Side-chain replacements in a minibinder against a LysR family protein

The target is a LysR family substrate-binding domain-containing protein from Mycobacteriaceae.

Target sequence: MTSRSLTLGYVPGGTPAKWARVWAQRHPEVPLQLRVVAAADAPAAVREGTVDVALLRPPADTSGLAIIPLYDEATVIVAPTDHVLSAFDTITAADLDGEPMLLPLDDVIAWAGAPGNPVDHRPETTEEAIELVAAGIGALIVPQSLARLYHRKDLTYRPIADAPACPVALAFPEGPQTDLVEEFIGIVRGRKPGSSRGQDPPAQKRTAREKTIAKQAARAAAGKRASKTTPAKRGRR

Starting binder sequence: SRHRELMERARRWFDDLDEFLRERGRRIRDVTPDEYRDVLERFIDWLRERGRIAEEELDDARDIFEDHFR

Computed backbone of the complex, before any changes:
Amino acid sequence: MTSRSLTLGYVPGGTPAKWARVWAQRHPEVPLQLRVVAAADAPAAVREGTVDVALLRPPADTSGLAIIPLYDEATVIVAPTDHVLSAFDTITAADLDGEPMLLPLDDVIAWAGAPGNPVDHRPETTEEAIELVAAGIGALIVPQSLARLYHRKDLTYRPIADAPACPVALAFPEGPQTDLVEEFIGIVRGRKPGSSRGQDPPAQKRTAREKTIAKQAARAAAGKRASKTTPAKRGRR
Amino acid sequence: SRHRELMERARRWFDDLDEFLRERGRRIRDVTPDEYRDVLERFIDWLRERGRIAEEELDDARDIFEDHFR
């Protein structure tokens, strides 16, 4: 029963599937075990050895851990589909002045001076907060992956252009690494077998945010007409 | 800025659209893609009759609501 394996803890909304596919191709006899681990629990899970490596959402307590930055997610506002925010591809923090804002107790956004007016009731989880958004109680600021995880037909989300990004990092115990952990790190950094070159995580940092920002600029410049009819353009509308 | 001005006007017009539709027993989310152009033109007329929109704002208002209903 005691065959070798590697356990990756990943935050809700994380999508480790690409890394898992590469792992299975390179190490078919060594299972990669995937476990969902809440962002707040991930540092302790690595320290206690319940996972071998984990995704983190910095800032986090990294005592005893080695950290590799991987990518940034866009910070988005989640709102009902009939909200005025849906008329814009991208919004700003100032657009949220006066907006009732849900602040779940498991919030992962580290934004000093975040916009909006806190709703007094704080749901215990982001998923519960999403239900309150759907009920029209307020809006919610989350990393884009959580907006996608908890998507609903009656909700939409928009990037907040001037929000801080939501970083994602890989964590593992500091000090000497096992061969399996080193192999996983190589996969995550985009290294091909036997090469120090490979696809680099920095390309991931800019795709979603840069495309979202470009869509907002195009809509704003054209008064929204460009995303329907002209090249100062957008996707949705 | 233009974005900020557009957002401020959009917020006002969304409140107006809620008022317009509520008088007719409807909500914004009840407007279907098939009917929105007819609703929008009637809403624009309603705004003009009440003096809530200037002639130079008409294109922006149409763009805002077309973007929303798409």

All structures and binding effects described here were predicted by computation, and none was measured.

1. The first mutant carried R29M, in a binder loop where Arg29 lay against target Asp82 and formed a salt bridge with it. The modelled interaction got weaker, so the starting sequence remained the working design. Met29 found no lasting contact, and the binder shifted on the target. Methionine is long but uncharged, so it probably had little to hold it beside the carboxylate.

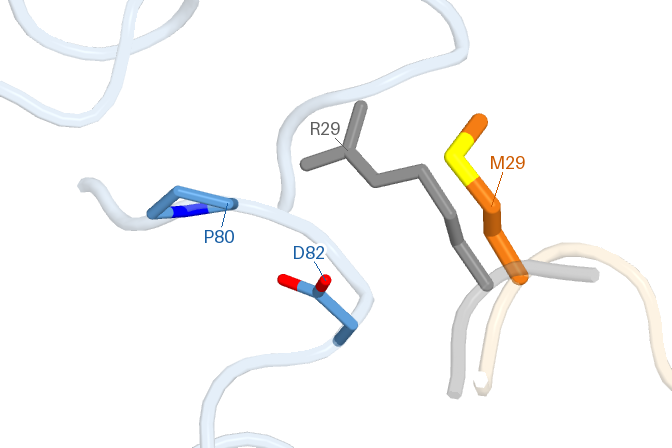
R29M near target Pro80 and Asp82, with the old side chain in gray, the new one in orange and target residues in blue. Here and below, any dashes link polar atoms that lie close in one sampled model; some don't hold up in repeat predictions, and the text doesn't count them.

2. D67Q replaced an aspartate in binder helix 3 that touched target Ala87 and paired with target Arg234. Computed binding went up, and D67Q entered the working design. Gln67 kept the Ala87 contact and hydrogen-bonded to target Asp89, while the binder moved and its Arg11 lost a salt bridge to target Glu99. The likely advantage was that a neutral amide can donate a hydrogen bond to Asp89, whereas another acid would repel it.

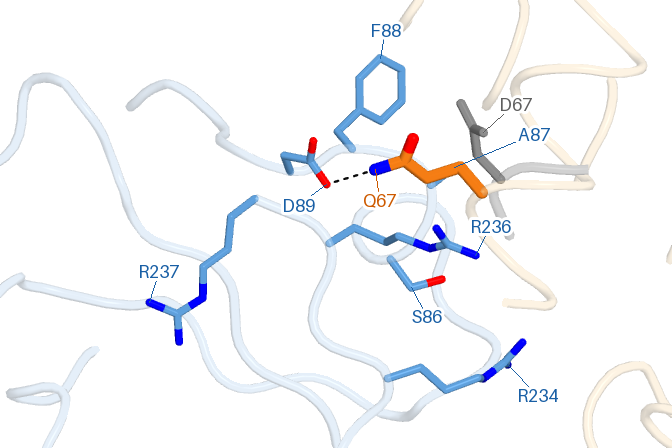
D67Q beside target Ala87, Asp89 and Arg234.

3. In M7N/R70Q, the replaced helix 1 methionine had rested against target Val84, Phe88 and Asp95, while the binder's terminal Arg70 had no persistent partner at this stage. The mutant came out far behind in the prediction and was dropped. It could not be placed reliably on the target, so its contacts were unknown. A short polar asparagine plausibly covered the hydrophobic Val84 and Phe88 poorly, although R70Q may have contributed.

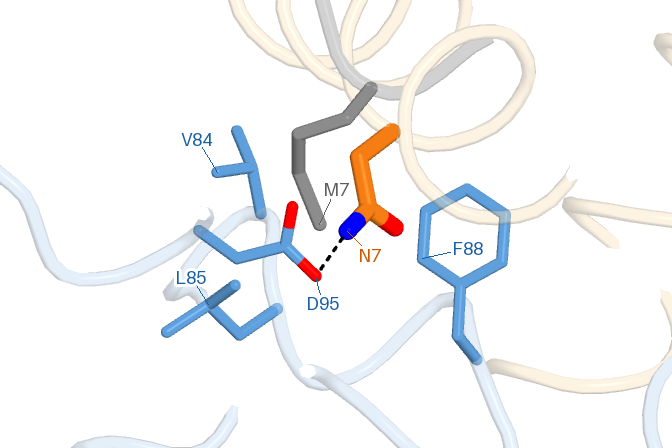
M7N with target Val84, Leu85, Phe88 and Asp95.

4. A10H/H68V altered binder helices 1 and 3. Ala10 had touched target Phe88, and His68 had lain against target Asp82 and Ala87 while hydrogen-bonding to Ser86 and the backbone of Thr81. The modelled interface deteriorated sharply, and neither replacement was kept. No dependable bound arrangement emerged. Histidine may have been too bulky beside Phe88, and a valine side chain cannot form hydrogen bonds, so either change could have been responsible.

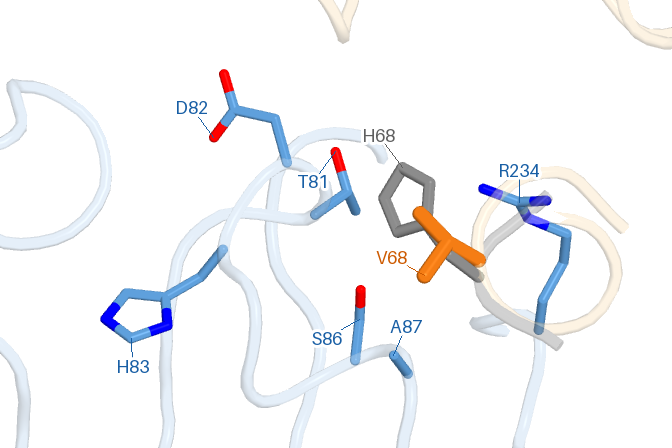
H68V, overlaid on the earlier design's pose, near target Thr81, Asp82, Ser86 and Ala87.

5. Q67D/H68F changed two neighbors in binder helix 3: Gln67, which met target Ala87 and Asp89, and His68, with its hydrogen bonds to target Thr81 and Ser86. The pair was predicted to diminish binding, and the working design stood. Phe68 lay against target Asp82, Ser86 and Ala87, while Asp67 only grazed Ala87 and Arg236. Binder Arg11 regained its salt bridge to target Glu99, but this apparently did not make up for the hydrogen bonds lost at both replaced positions.

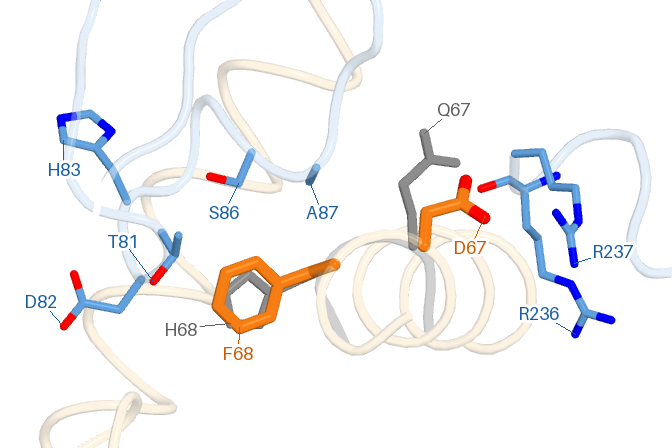
Q67D/H68F with target Thr81, Asp82, Ser86, Ala87 and Arg236.

6. E66F/Q67E replaced binder Glu66, a helix 3 residue without a regular partner, and Gln67, which touched target Ala87 and hydrogen-bonded to Asp89. Computed binding went down, and the mutant was set aside. The binder shifted, with Phe66 just brushing target Arg237. Glu67 still touched Ala87 and gained a salt bridge to Arg237, but its negative charge sat close to Asp89. That repulsion was a likely cost, though it could not be separated from the effect of E66F.

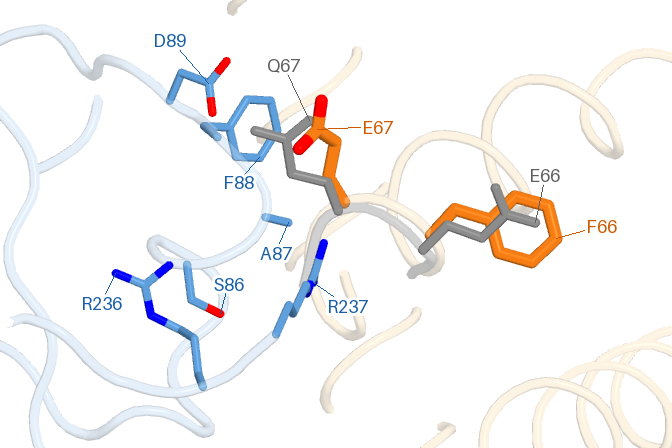
E66F/Q67E near target Ala87, Asp89 and Arg237.

7. In H3R/P33R, the helix 1 histidine had touched target Phe88 and hydrogen-bonded to target Asp95, whereas Pro33 in binder helix 2 made no sustained contact. The modelled interaction got stronger, and both replacements joined D67Q in the working design. Arg3 stayed against Phe88, formed a salt bridge with Asp95 and hydrogen-bonded to the backbone of target Thr90. Salt bridges also appeared from binder Arg11 to target Glu99 and from binder Arg70 to target Asp89. Since Arg33 found no partner, the reach and charge of Arg3 offered the simplest explanation, but neither replacement was tested alone.

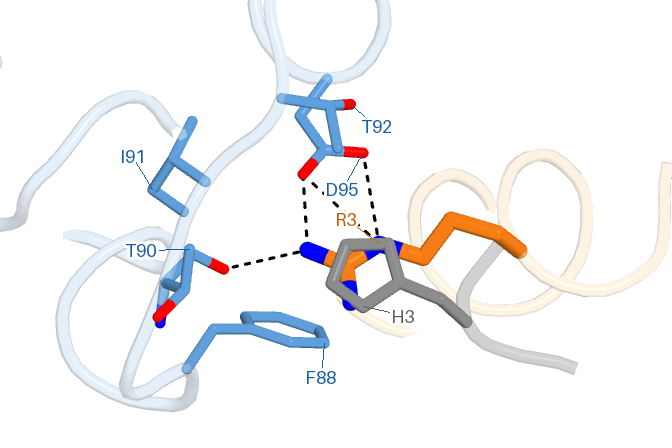
H3R with target Phe88, Thr90 and Asp95.

8. R3F/R70H exchanged binder Arg3, which engaged target Phe88, Thr90 and Asp95, and binder Arg70, now paired with target Asp89. Computed binding fell steeply, so both arginines stayed. The model gave no trustworthy placement for this mutant. Phenylalanine is uncharged and histidine mostly so at neutral pH, which suggested that salt bridges had been lost at both ends of the binder chain.

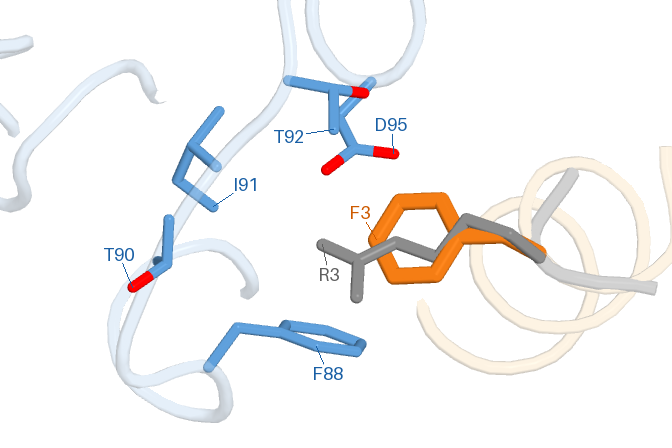
R3F, overlaid on the earlier design's pose, near target Phe88, Thr90 and Asp95.

9. R11K/R29K put lysines in binder helix 1 and the loop. Arg11 had touched target Val84, hydrogen-bonded to the Asp95 backbone and paired with Glu99, while Arg29 had paired with target Asp82. The mutant came out behind in the prediction and was not retained. Lys11 kept only the backbone hydrogen bond, Lys29 touched Asp82 without a salt bridge, and binder Arg70 lost its bridge to target Asp89. Positive charge alone seemed insufficient, perhaps because arginine reaches farther and offers more hydrogen-bond donors.

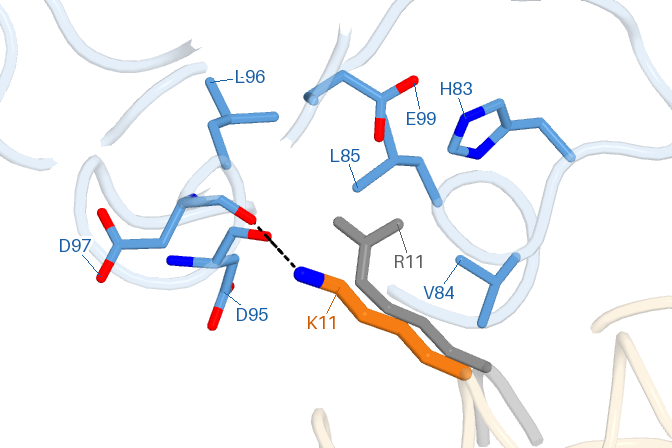
R11K beside target Val84, Asp95 and Glu99.

10. R3K/M7N replaced two binder helix 1 residues that both touched target Phe88 and Asp95, with Arg3 also reaching the target's Thr90 backbone. The modelled interaction became much weaker, leaving the working design unchanged. The complex was too uncertain for contacts to be read. Both mutants containing M7N had now fared badly, consistent with a need for hydrophobic bulk there, although each carried a second replacement.

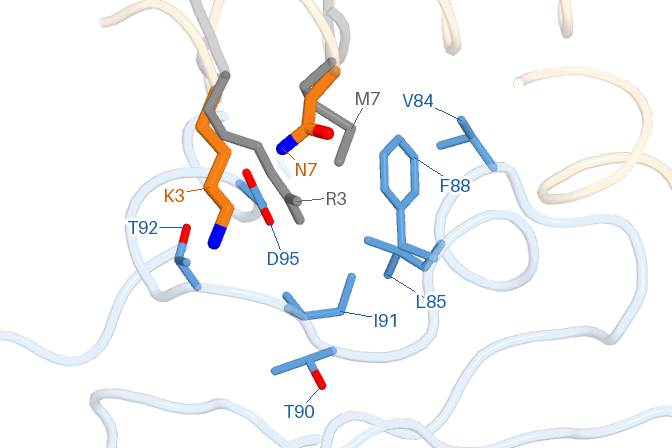
R3K/M7N, overlaid on the earlier design's pose, with target Val84, Phe88, Thr90 and Asp95.

11. R3E/F14Y also lay in binder helix 1, where Arg3 met target Phe88, Thr90 and Asp95, and Phe14 nestled against target His83, Val84 and Ala87. This combination was predicted to diminish binding greatly and was discarded. The binder moved, and Glu3 held no lasting contact, whereas Tyr14 kept the same neighbors as phenylalanine. Charge reversal beside Asp95 was the likelier cause, though a penalty for the added hydroxyl could not be excluded.

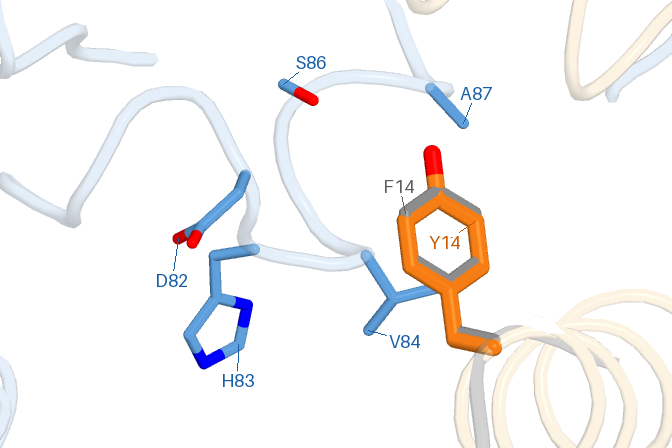
F14Y near target His83, Val84 and Ala87, with the earlier binder overlaid on the new pose.

12. A10M enlarged the binder helix 1 alanine that sat against target Phe88. The modelled interface deteriorated severely, and alanine was retained. No reliable bound structure was available to show why. Taken with the earlier mutant containing A10H, this single replacement suggested that the helix approached Phe88 too closely to accommodate a large side chain, even a hydrophobic one.

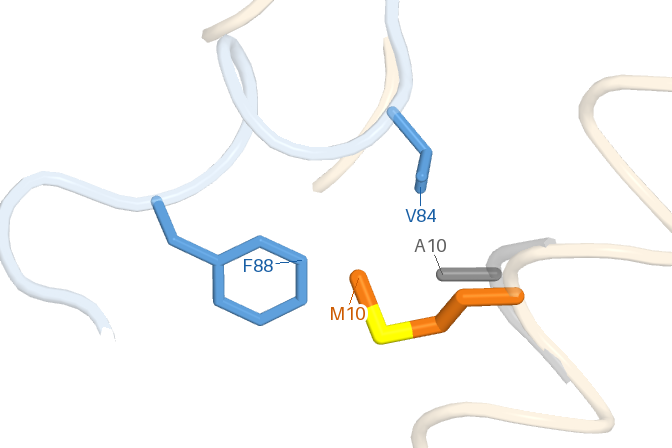
A10M, overlaid on the earlier design's pose, beside target Val84 and Phe88.

13. R48E/Q67N reversed the charge of binder Arg48, a helix 2 residue with no stable target contact, and shortened Gln67, which touched target Ala87 and hydrogen-bonded to Asp89. The mutant came out ahead in the prediction and became the working design. Asn67 kept the Ala87 contact without the hydrogen bond, and Glu48 had no target partner. These contacts did not explain the gain. They did suggest that avoiding a negative charge at position 67 mattered more than bonding to Asp89.

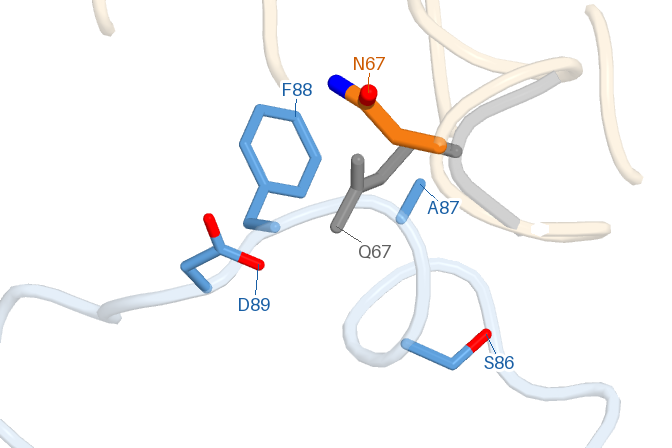
Q67N with target Ser86, Ala87, Phe88 and Asp89.

14. R11K/R70Y replaced binder Arg11, which engaged target Val84, Asp95 and Glu99, and binder Arg70, the partner of target Asp89. Computed binding went down by a wide margin, and neither change was carried forward. Lys11 again held only the hydrogen bond to the Asp95 backbone, while Tyr70 made no persistent contact. The loss of salt bridges at both positions probably accounted for the decline.

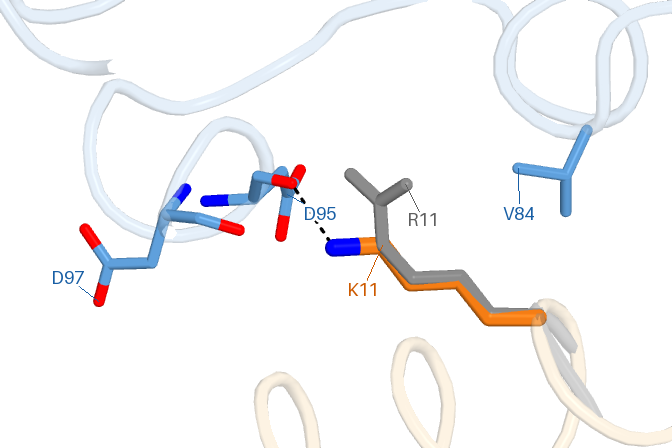
R11K near target Val84, Asp95 and Asp97, with the earlier binder overlaid on the new pose.

15. A10M/R11T changed adjacent residues in binder helix 1: Ala10, against target Phe88, and Arg11, which reached target Val84, Asp95 and Glu99. The modelled interaction got far weaker, and the working design was kept. The mutant's position on the target could not be established. A10M had already been very costly alone, so the role of R11T remained unclear, although threonine lacks arginine's length and charge.

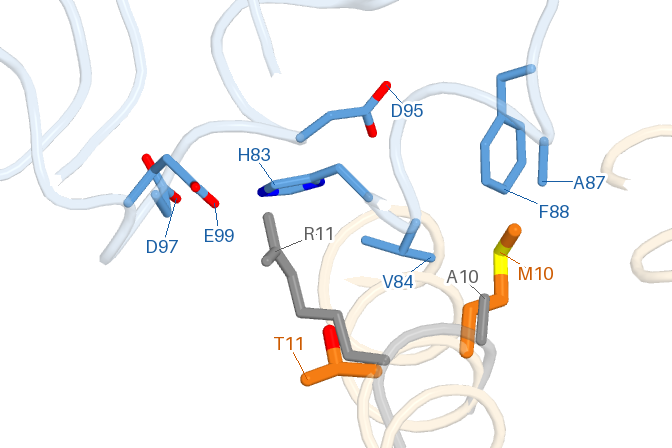
A10M/R11T, overlaid on the earlier design's pose, with target Val84, Phe88, Asp95 and Glu99.

The best design overall was mutant 13, which differed from the start by H3R/P33R/R48E/D67N. It came out far ahead of the starting binder in the prediction, and its interface was modelled with confidence.

Final binder sequence: SRRRELMERARRWFDDLDEFLRERGRRIRDVTRDEYRDVLERFIDWLEERGRIAEEELDDARDIFENHFR

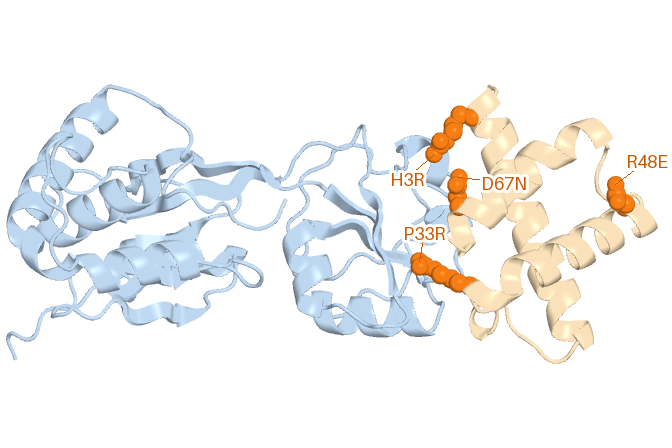
The whole final complex, with the target in pale blue, the binder in pale orange and the side chains that differ from the start as orange spheres.

Against this target, the predictions favored a close hydrophobic fit over target Val84, Ala87 and Phe88. Binder Met7, Ala10, Phe14 and Ile64 supplied it, with a sizeable nonpolar side chain apparently preferred at position 7 and a small one at position 10. Around that center, they favored arginines facing the target's acids: binder Arg3 with Asp95, Arg11 with Glu99, Arg29 with Asp82 and Arg70 with Asp89. Binder helix 3 did best with a neutral amide at position 67 and with His68 hydrogen-bonding to target Ser86. Binder Ile28 also touched target Asp82, but like Ile64 it was never varied.

The clearest things to avoid, each predicted from a single replacement, were methionine at binder position 10 or 29 and aspartate at 67. With less certainty, because the replacements came in pairs, the predictions also disfavored a short polar residue at 7, an acid at 3, glutamate at 67, a nonpolar residue at 68, and exchanging the interface arginines for neutral residues or even lysine.